# Side-chain changes in a minibinder against a bacterial nucleotidyltransferase family protein

The target is a bacterial nucleotidyltransferase family protein, or possibly one domain of it: MRAKNYGESLLLMLDVADELNNLKIPYLLIGAAAVSVYGVPRASLDADAVIQIEKEDKNKLCGALKKKGLLAEVRKGGFDDPISMVIKVTDKYGNRIDLLSGIRSIKHDVFSLAKKVKFKKSTLDIAAAEDLIVMKALAGSYQDIEDIKGIIQVQGKKLNRNLLRKIIAGYGKRVQKKINSLFLK

The starting binder has 64 residues: NRERIAQLKNQYASLEKLLKEAEEDLANTTDEKERKELEAAREFVSAFKTATGSQIKSLEEQLQ

Predicted structure:
């Protein structure tokens, strides 16, 4: 276990990512840490990831995490919840990771374009900037919209506008208009 | 408020250590593909540290 104190949720995320990789469960770091990868300073004491997990693998994951001394608490969403399942992972220092499965508004593959960063002899998969923009637009909070604006400003021409247009073509016109409007200013 | 500031200071210290380790990893690598992933990690840790420091400063100013 890499974390040795509170305030080390990124180190906990590395240990959790090792287990996800060992089990071949796709995941992507999202949230404040992912936004920071793209040059927009965002602080958070927790880390969040999207996972693609089948029912038969859920018990394997929770068992593997418990074997490492982590608490893994599963919360299943109701029929109309935007997220079908959350696995809350905590260590003995109180560091927390939320693993989100089945985000109902996402209609495309977000895992194939993952950005990889490497430290502490681990590789961390992070949502691609274009996918992160779409995910945040679907969530739509004030902070999500501010994060999108920051990513657009900092990344500039590094953003693949053609790819983003292709992705949002699979969504309704409200999503397309919302995202396109953020590029006009 | 005071507890959140203490938690963020712990995070800042952890990120300082991580940044130093990322810089050491870059200094020791000779593989160009690995180097790009290590550079991305350094940029990520640096940005996250900067954000944490800014939030600490903002919260401390609110306590004045």
């Amino acid at each position: 276990m890499r974390a040795k104190n509170y305030g080390e949720s990124l180190l906990l995320m590395l240990d959790v990512a090792d287990e996800l990789n060992n089990l071949k469960i796709p995941y992507l770091l999202i949230g404040a840490a992912a936004v920071s990868v793209y040059g927009v300073p965002r602080a958070s004491l927790d880390a969040d990831a999207v996972i693609q997990i089948e029912k038969e693998d859920k018990n394997k994951l929770c068992g593997a995490l418990k074997k490492k001394g982590l608490l893994a608490e599963v919360r299943k969403g109701g029929f109309d919840d935007p997220i079908s399942m959350v696995i809350k992972v905590t260590d003995k220092y109180g560091n927390r990771i939320d693993l989100l499965s089945g985000i109902r508004s996402i209609k495309h593959d977000v895992f194939s374009l993952a950005k990889k960063v490497k430290f502490k002899k681990s590789t961390l998969d992070i949502a691609a900037a274009e996918d992160l923009i779409v995910m945040k637009a679907l969530a739509g909070s004030y902070q999500d919209i501010e994060d999108i604006k920051g990513i657009i400003q900092v990344q500039g021409k590094k953003l693949n506008r053609n790819l983003l247009r292709k992705i949002i073509a699979g969504y309704g016109k409200r999503v397309q208009k919302k995202i396109n409007s953020l590029f006009l200013k | 408020n005071r507890e959140r500031i203490a938690q963020l200071k712990n995070q800042y210290a952890s990120l300082e250590k991580l940044l130093k380790e990322a810089e050491e990893d870059l200094a020791n690598t000779t593989d160009e593909k690995e180097r790009k992933e290590l550079e991305a990690a350094r940029e990520f840790v640096s940005a996250f540290k900067t954000a944490t420091g800014s939030q600490i400063k903002s919260l401390e100013e609110q306590l004045q």

Two binder helices form the interface. Helix 1 runs past target Tyr6, Gly7, Glu8, Leu11 and Leu45 toward Lys120. Helix 2 covers the target's Val117–Phe119 strand, a hydrophobic patch around Leu10, Ala33 and Val37, and the loop containing Pro41 to Ala43.

All structures and binding effects here come from computation, not measurement. Each mutant is built on the best design so far, the baseline, and compared with it.

## Ser14 to Tyr

Binder Ser14, on helix 1, rests against target Glu8 and hydrogen-bonds to it. With Tyr here, the prediction favors the baseline by a wide margin. The mutant cannot be placed reliably on the target. The ring may be too large for this spot, and Ser stays.

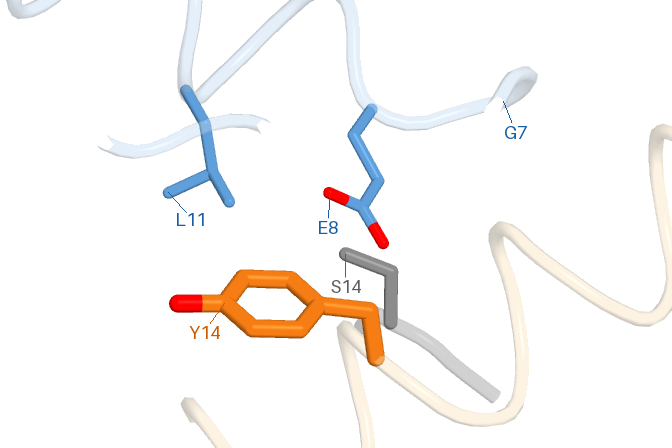
Ser14 to Tyr, with the old side chain gray, the new one orange, and target Gly7, Glu8 and Leu11 blue. Dashes in these pictures mark polar contacts in a single prediction; the discussion ignores those that don't recur across predictions.

## Ala47 to Gly and Phe48 to Trp

On helix 2, binder Ala47 touches target Ser36, while Phe48 meets target Ala33 and Ala43. The computed binding call is essentially no change. Gly47 only grazes the target, and Trp48 trades target Ala43 for Leu10. Gains and losses may cancel; neither change is kept.

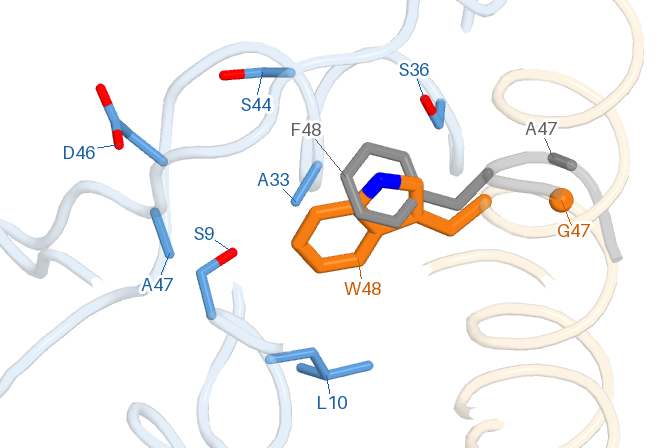
Phe48 to Trp and Ala47 to Gly, near target Leu10, Ala33 and Ser36.

## Ser14 to Ala and Leu38 to Arg

Binder Ser14 hydrogen-bonds to target Glu8, and Leu38, on helix 2, lies against target Lys118. Modelling suggests that the pair enhances recognition, so this becomes the baseline.

Ala14 still touches Glu8, which suggests that the hydrogen bond is dispensable. Arg38 bonds to the backbone of target Lys120 despite the nearby positive charge of Lys118, and binder Asp25 gains a salt bridge to Lys120. Either change could be responsible.

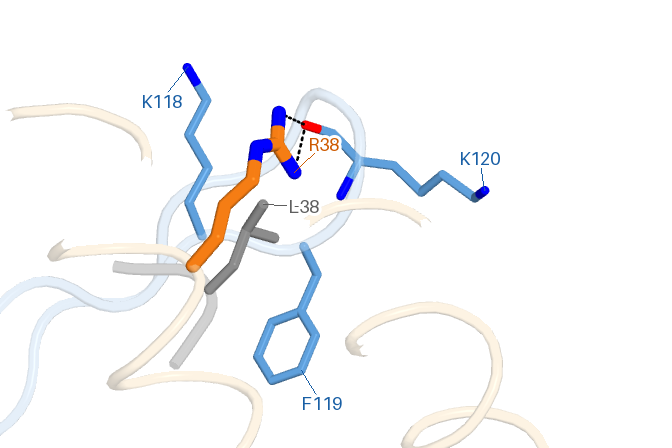
Leu38 to Arg, beside target Lys118, Phe119 and Lys120.

## Glu21 to Leu and Phe44 to Arg

Binder Glu21 contacts target Lys120, while Phe44 sits among hydrophobic target residues including Leu10, Val37, Phe119 and Leu124. With both changes installed, the design is predicted to be a far inferior binder, and it is dropped. No dependable bound structure emerges. Burying a charge in that greasy patch is the likely problem, though losing the acid beside Lys120 may contribute.

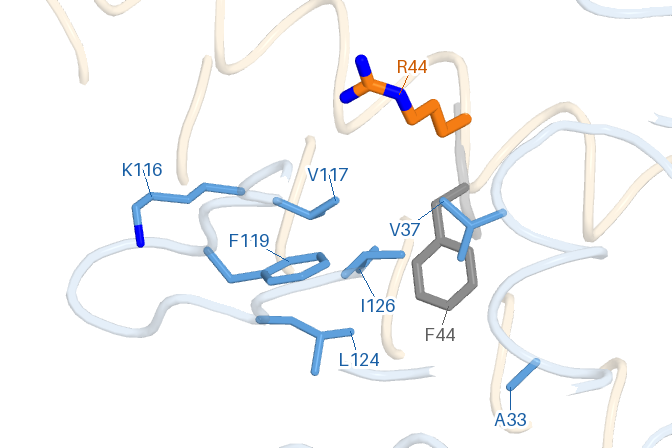
Phe44 to Arg, among target Ala33, Val37, Phe119, Leu124 and Ile126.

## Ala51 to Gly

Binder Ala51, on helix 2, presses against the target loop at Pro41, Arg42 and Ala43. Following this change, predicted binding is enhanced, and Gly51 is carried forward.

Gly only brushes the loop, but binder Phe44 now reaches target Ser36, Ala47 reaches target Gly39, and Gln11 reaches target Gly7. Binder Ala41 loosens from the strand. Glycine usually costs helix stability, so my inference is that removing the methyl group compensates by letting the helix settle better.

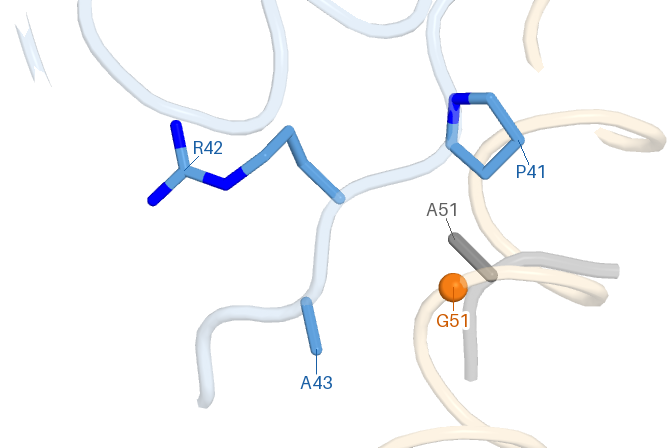
Ala51 to Gly, facing target Pro41, Arg42 and Ala43.

## Asn10 to Ser and Arg38 to Asn

Binder Asn10 and Arg38 hydrogen-bond to the target backbone at Tyr6 and Lys120, respectively. Predicted affinity is about unaltered, and the baseline stands. Ser10 keeps its bond, whereas Asn38 has no lasting contact. A new salt bridge from binder Glu37 to target Lys118 may make up for that, so Arg38 does not look essential.

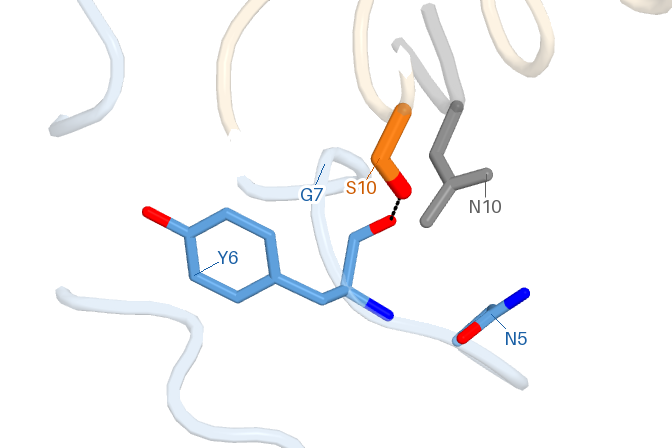
Asn10 to Ser, next to target Asn5, Tyr6 and Gly7.

## Gln7 to Trp, Arg38 to Gln and Val45 to Asp

Binder Gln7 touches target Tyr6 and Leu45, Arg38 touches target Lys118 and Lys120, and Val45 touches target Phe119. The computed advantage goes to the baseline, which stays.

Trp7 adds contacts with target Gly7 and Gly94, but Gln38 and Asp45 hardly reach the target. Since Asn was tolerated at 38, I suspect the carboxylate near hydrophobic Phe119, although this mutant does not isolate it.

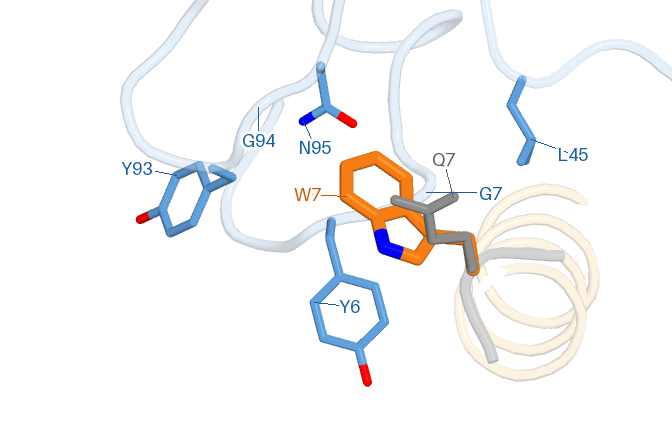
Gln7 to Trp, near target Tyr6, Gly7, Leu45 and Gly94.

## Arg4 to Tyr

Binder Arg4, early in helix 1, just skims target Leu45. The predicted call is no real change. Tyr4 makes fuller contact with Leu45, apparently too peripheral to matter, and is not kept.

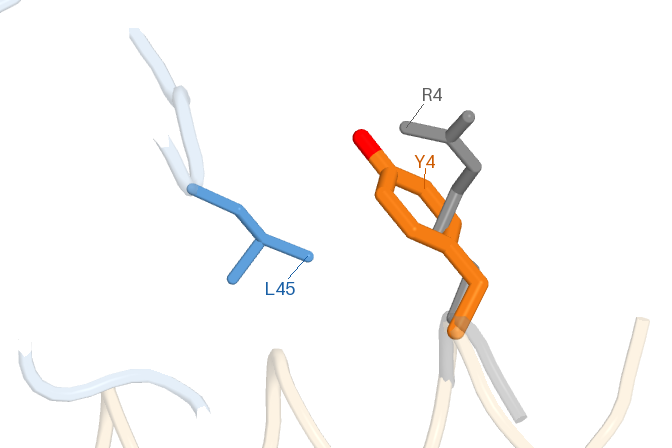
Arg4 to Tyr, beside target Leu45.

## Arg38 to Trp

Binder Arg38 lies along target Lys118 and Lys120, bonding to the latter's backbone. The model suggests that Trp hinders recognition, so Arg stays.

The indole touches both lysines and Phe119, but the bonds from binder positions 38 and 25 to the Lys120 backbone vanish, and binder Leu18 leaves Phe119. The Asn38 mutant tolerated those same losses, so the difference may be Trp's bulk or the lack of a compensating salt bridge.

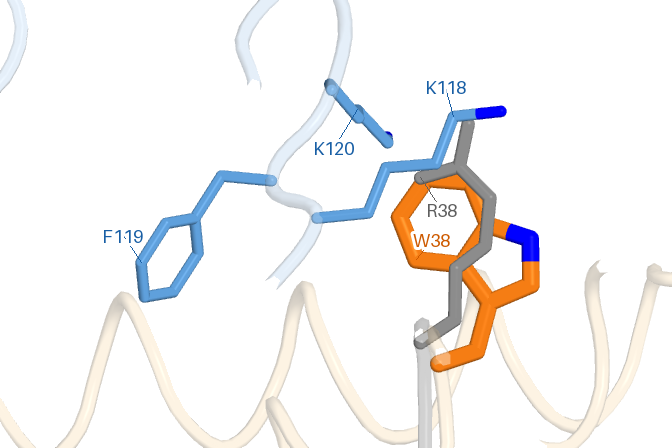
Arg38 to Trp, against target Lys118, Phe119 and Lys120.

## Asp25 to Trp and Ala47 to Tyr

Binder Asp25 bonds to the backbone of target Lys120, and Ala47 meets target Ser36 and Gly39. With both aromatics installed, the design is expected to be a roughly equivalent binder. Trp25 covers target Lys118 to Lys120 and Tyr47 adds target Pro41, while binder Glu37 swaps its backbone bond to Lys118 for a salt bridge. Both sites seem to have room for bulk, but neither change is adopted.

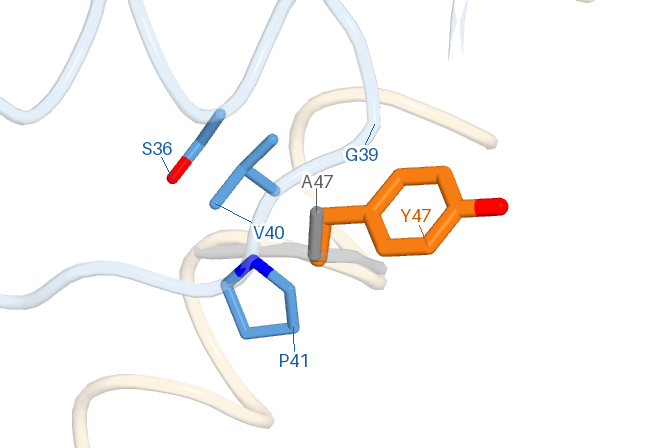
Ala47 to Tyr, near target Ser36, Gly39, Val40 and Pro41.

## Gln7 to Arg

Binder Gln7 leans on target Tyr6 and Leu45. After the change, modelled binding is practically unaltered. Arg touches the same residues, probably through its similar aliphatic stem, and Gln stays.

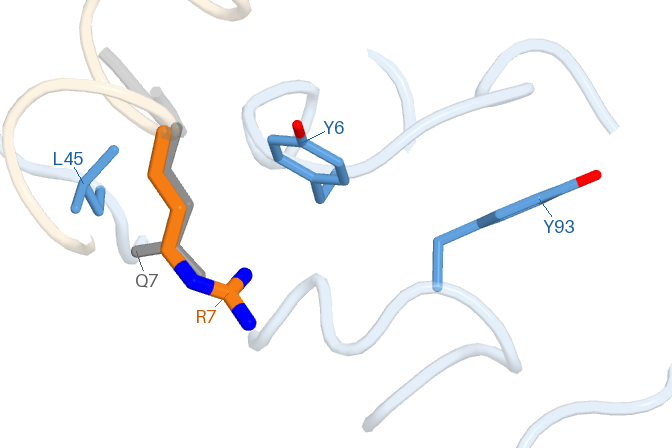
Gln7 to Arg, with target Tyr6, Leu45 and Tyr93.

## Asn10 to Leu, Ala47 to Thr and Phe48 to Tyr

Binder Asn10 bonds to the backbone of target Tyr6, and Ala47 touches target Ser36 and Gly39. Binder Phe48 sits among target Leu10, Ala33, Ser36, Arg42 and Ala43. Predicted affinity is improved, and all three changes enter the baseline.

Binder Leu10 now rests on Tyr6, and Thr47 extends to target Val40 and Pro41. Tyr48 keeps most of the ring contacts and hydrogen-bonds to the backbone of target Ser44. A closer fit to the loops is plausible, but no single change can take the credit.

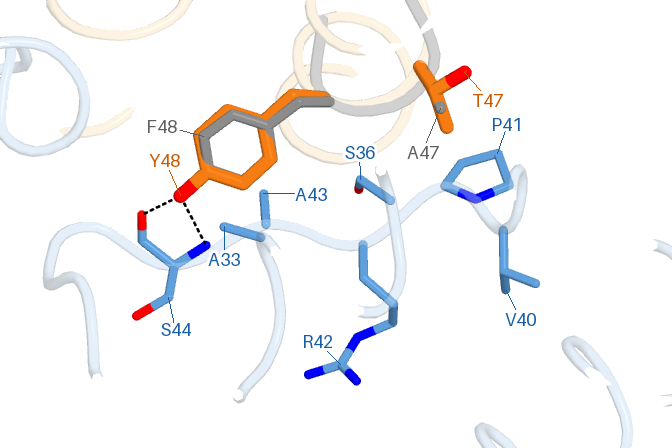
Phe48 to Tyr and Ala47 to Thr, with target Ala33, Ser36 and Val40 to Ser44.

## Glu37 to Gln, Ala41 to Val and Tyr48 to Phe

Binder Glu37 forms a salt bridge with target Lys118, Ala41 grazes the target strand, and Tyr48 bonds to target Ser44. Against the baseline, the prediction is about a tie, so nothing is kept.

Both polar interactions disappear, while Val41 meets target Phe119 and binder Gln55 meets target Ala43. Either those bonds are worth little or the new packing offsets them.

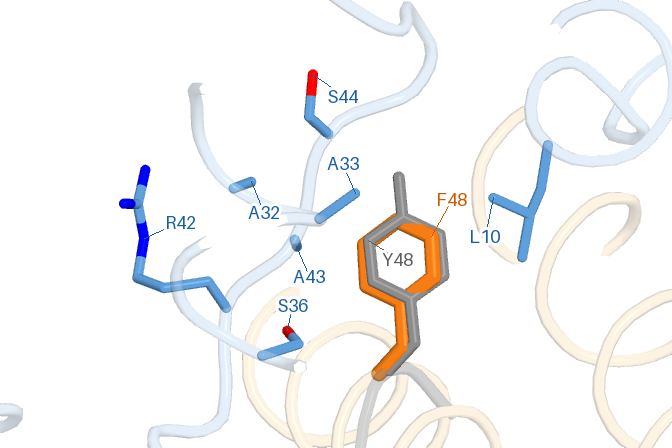
Tyr48 to Phe, near target Ala32, Ala33, Ser36 and Arg42 to Ser44.

## Leu18 to Ile and Tyr48 to His

Binder Leu18 contacts target Leu11 and Lys120, while Tyr48 bridges the target's Ala33 helix and Ser44 loop. The computed call is no appreciable change, and the baseline holds. Ile18 exchanges Lys120 for target Phe119, and His48 hydrogen-bonds to target Ser36 and the Arg42 backbone. This pocket seems to accept different rings.

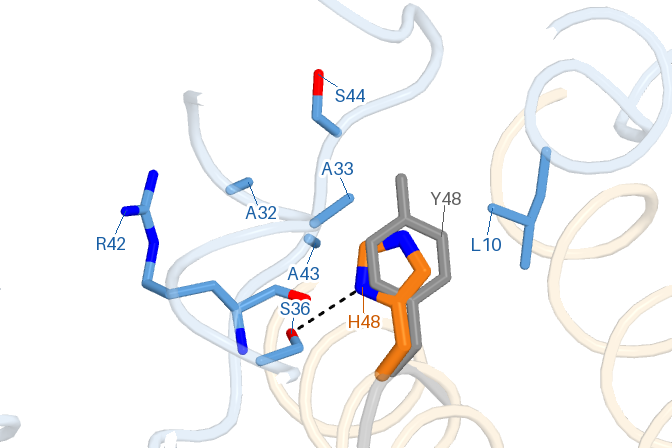
Tyr48 to His, near target Ala33, Ser36, Arg42 and Ala43.

## Gln7 to Arg and Leu8 to His

Binder Gln7 and Leu8 both touch target Leu45, and Gln7 also meets target Tyr6. With these changes, the design is predicted to bind about equally well, and neither is kept. The new side chains have the same partners, suggesting a permissive edge of the interface.

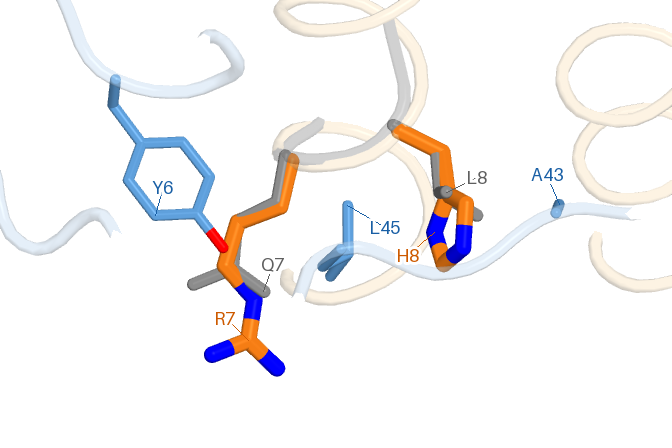
Gln7 to Arg and Leu8 to His, with target Tyr6, Ala43 and Leu45.

## The resulting design

The best design carries Asn10 to Leu, Ser14 to Ala, Leu38 to Arg, Ala47 to Thr, Phe48 to Tyr and Ala51 to Gly. It is predicted to bind far better than the start, with a confidently modelled interface.

Its sequence is: NRERIAQLKLQYAALEKLLKEAEEDLANTTDEKERKEREAAREFVSTYKTGTGSQIKSLEEQLQ

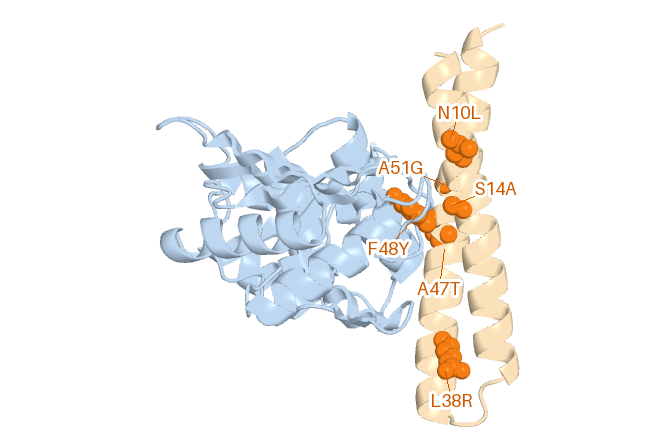
The whole final complex, with the target pale blue, the binder pale orange and side chains that differ from the start as orange spheres.

## What this target wants

The predictions favor a hydrophobic center on helix 2: binder Phe44 against target Leu10, Ala33 and Val37, Val45 against target Phe119, and an aromatic ring at binder position 48. Along the target's Pro41 loop they favor Gly at 51, the only gain traced to a single change, while binder position 47 accepts Thr and other sizes.

On helix 1, they favor a small residue at 14 and an aliphatic one at 18. Binder Gln11, never varied, bonds to the target Ser44 backbone, and positions 4, 7, 8 and 10 look tolerant. Binder Glu21 and Glu37 pair with target Lys120 and Lys118. Arg is a reasonable choice at 38, though it is not among the final design's steady contacts.

The predictions argue against Tyr at binder position 14 and Trp at 38. They also caution against charges at 44 and 45, with less certainty because those came alongside other changes.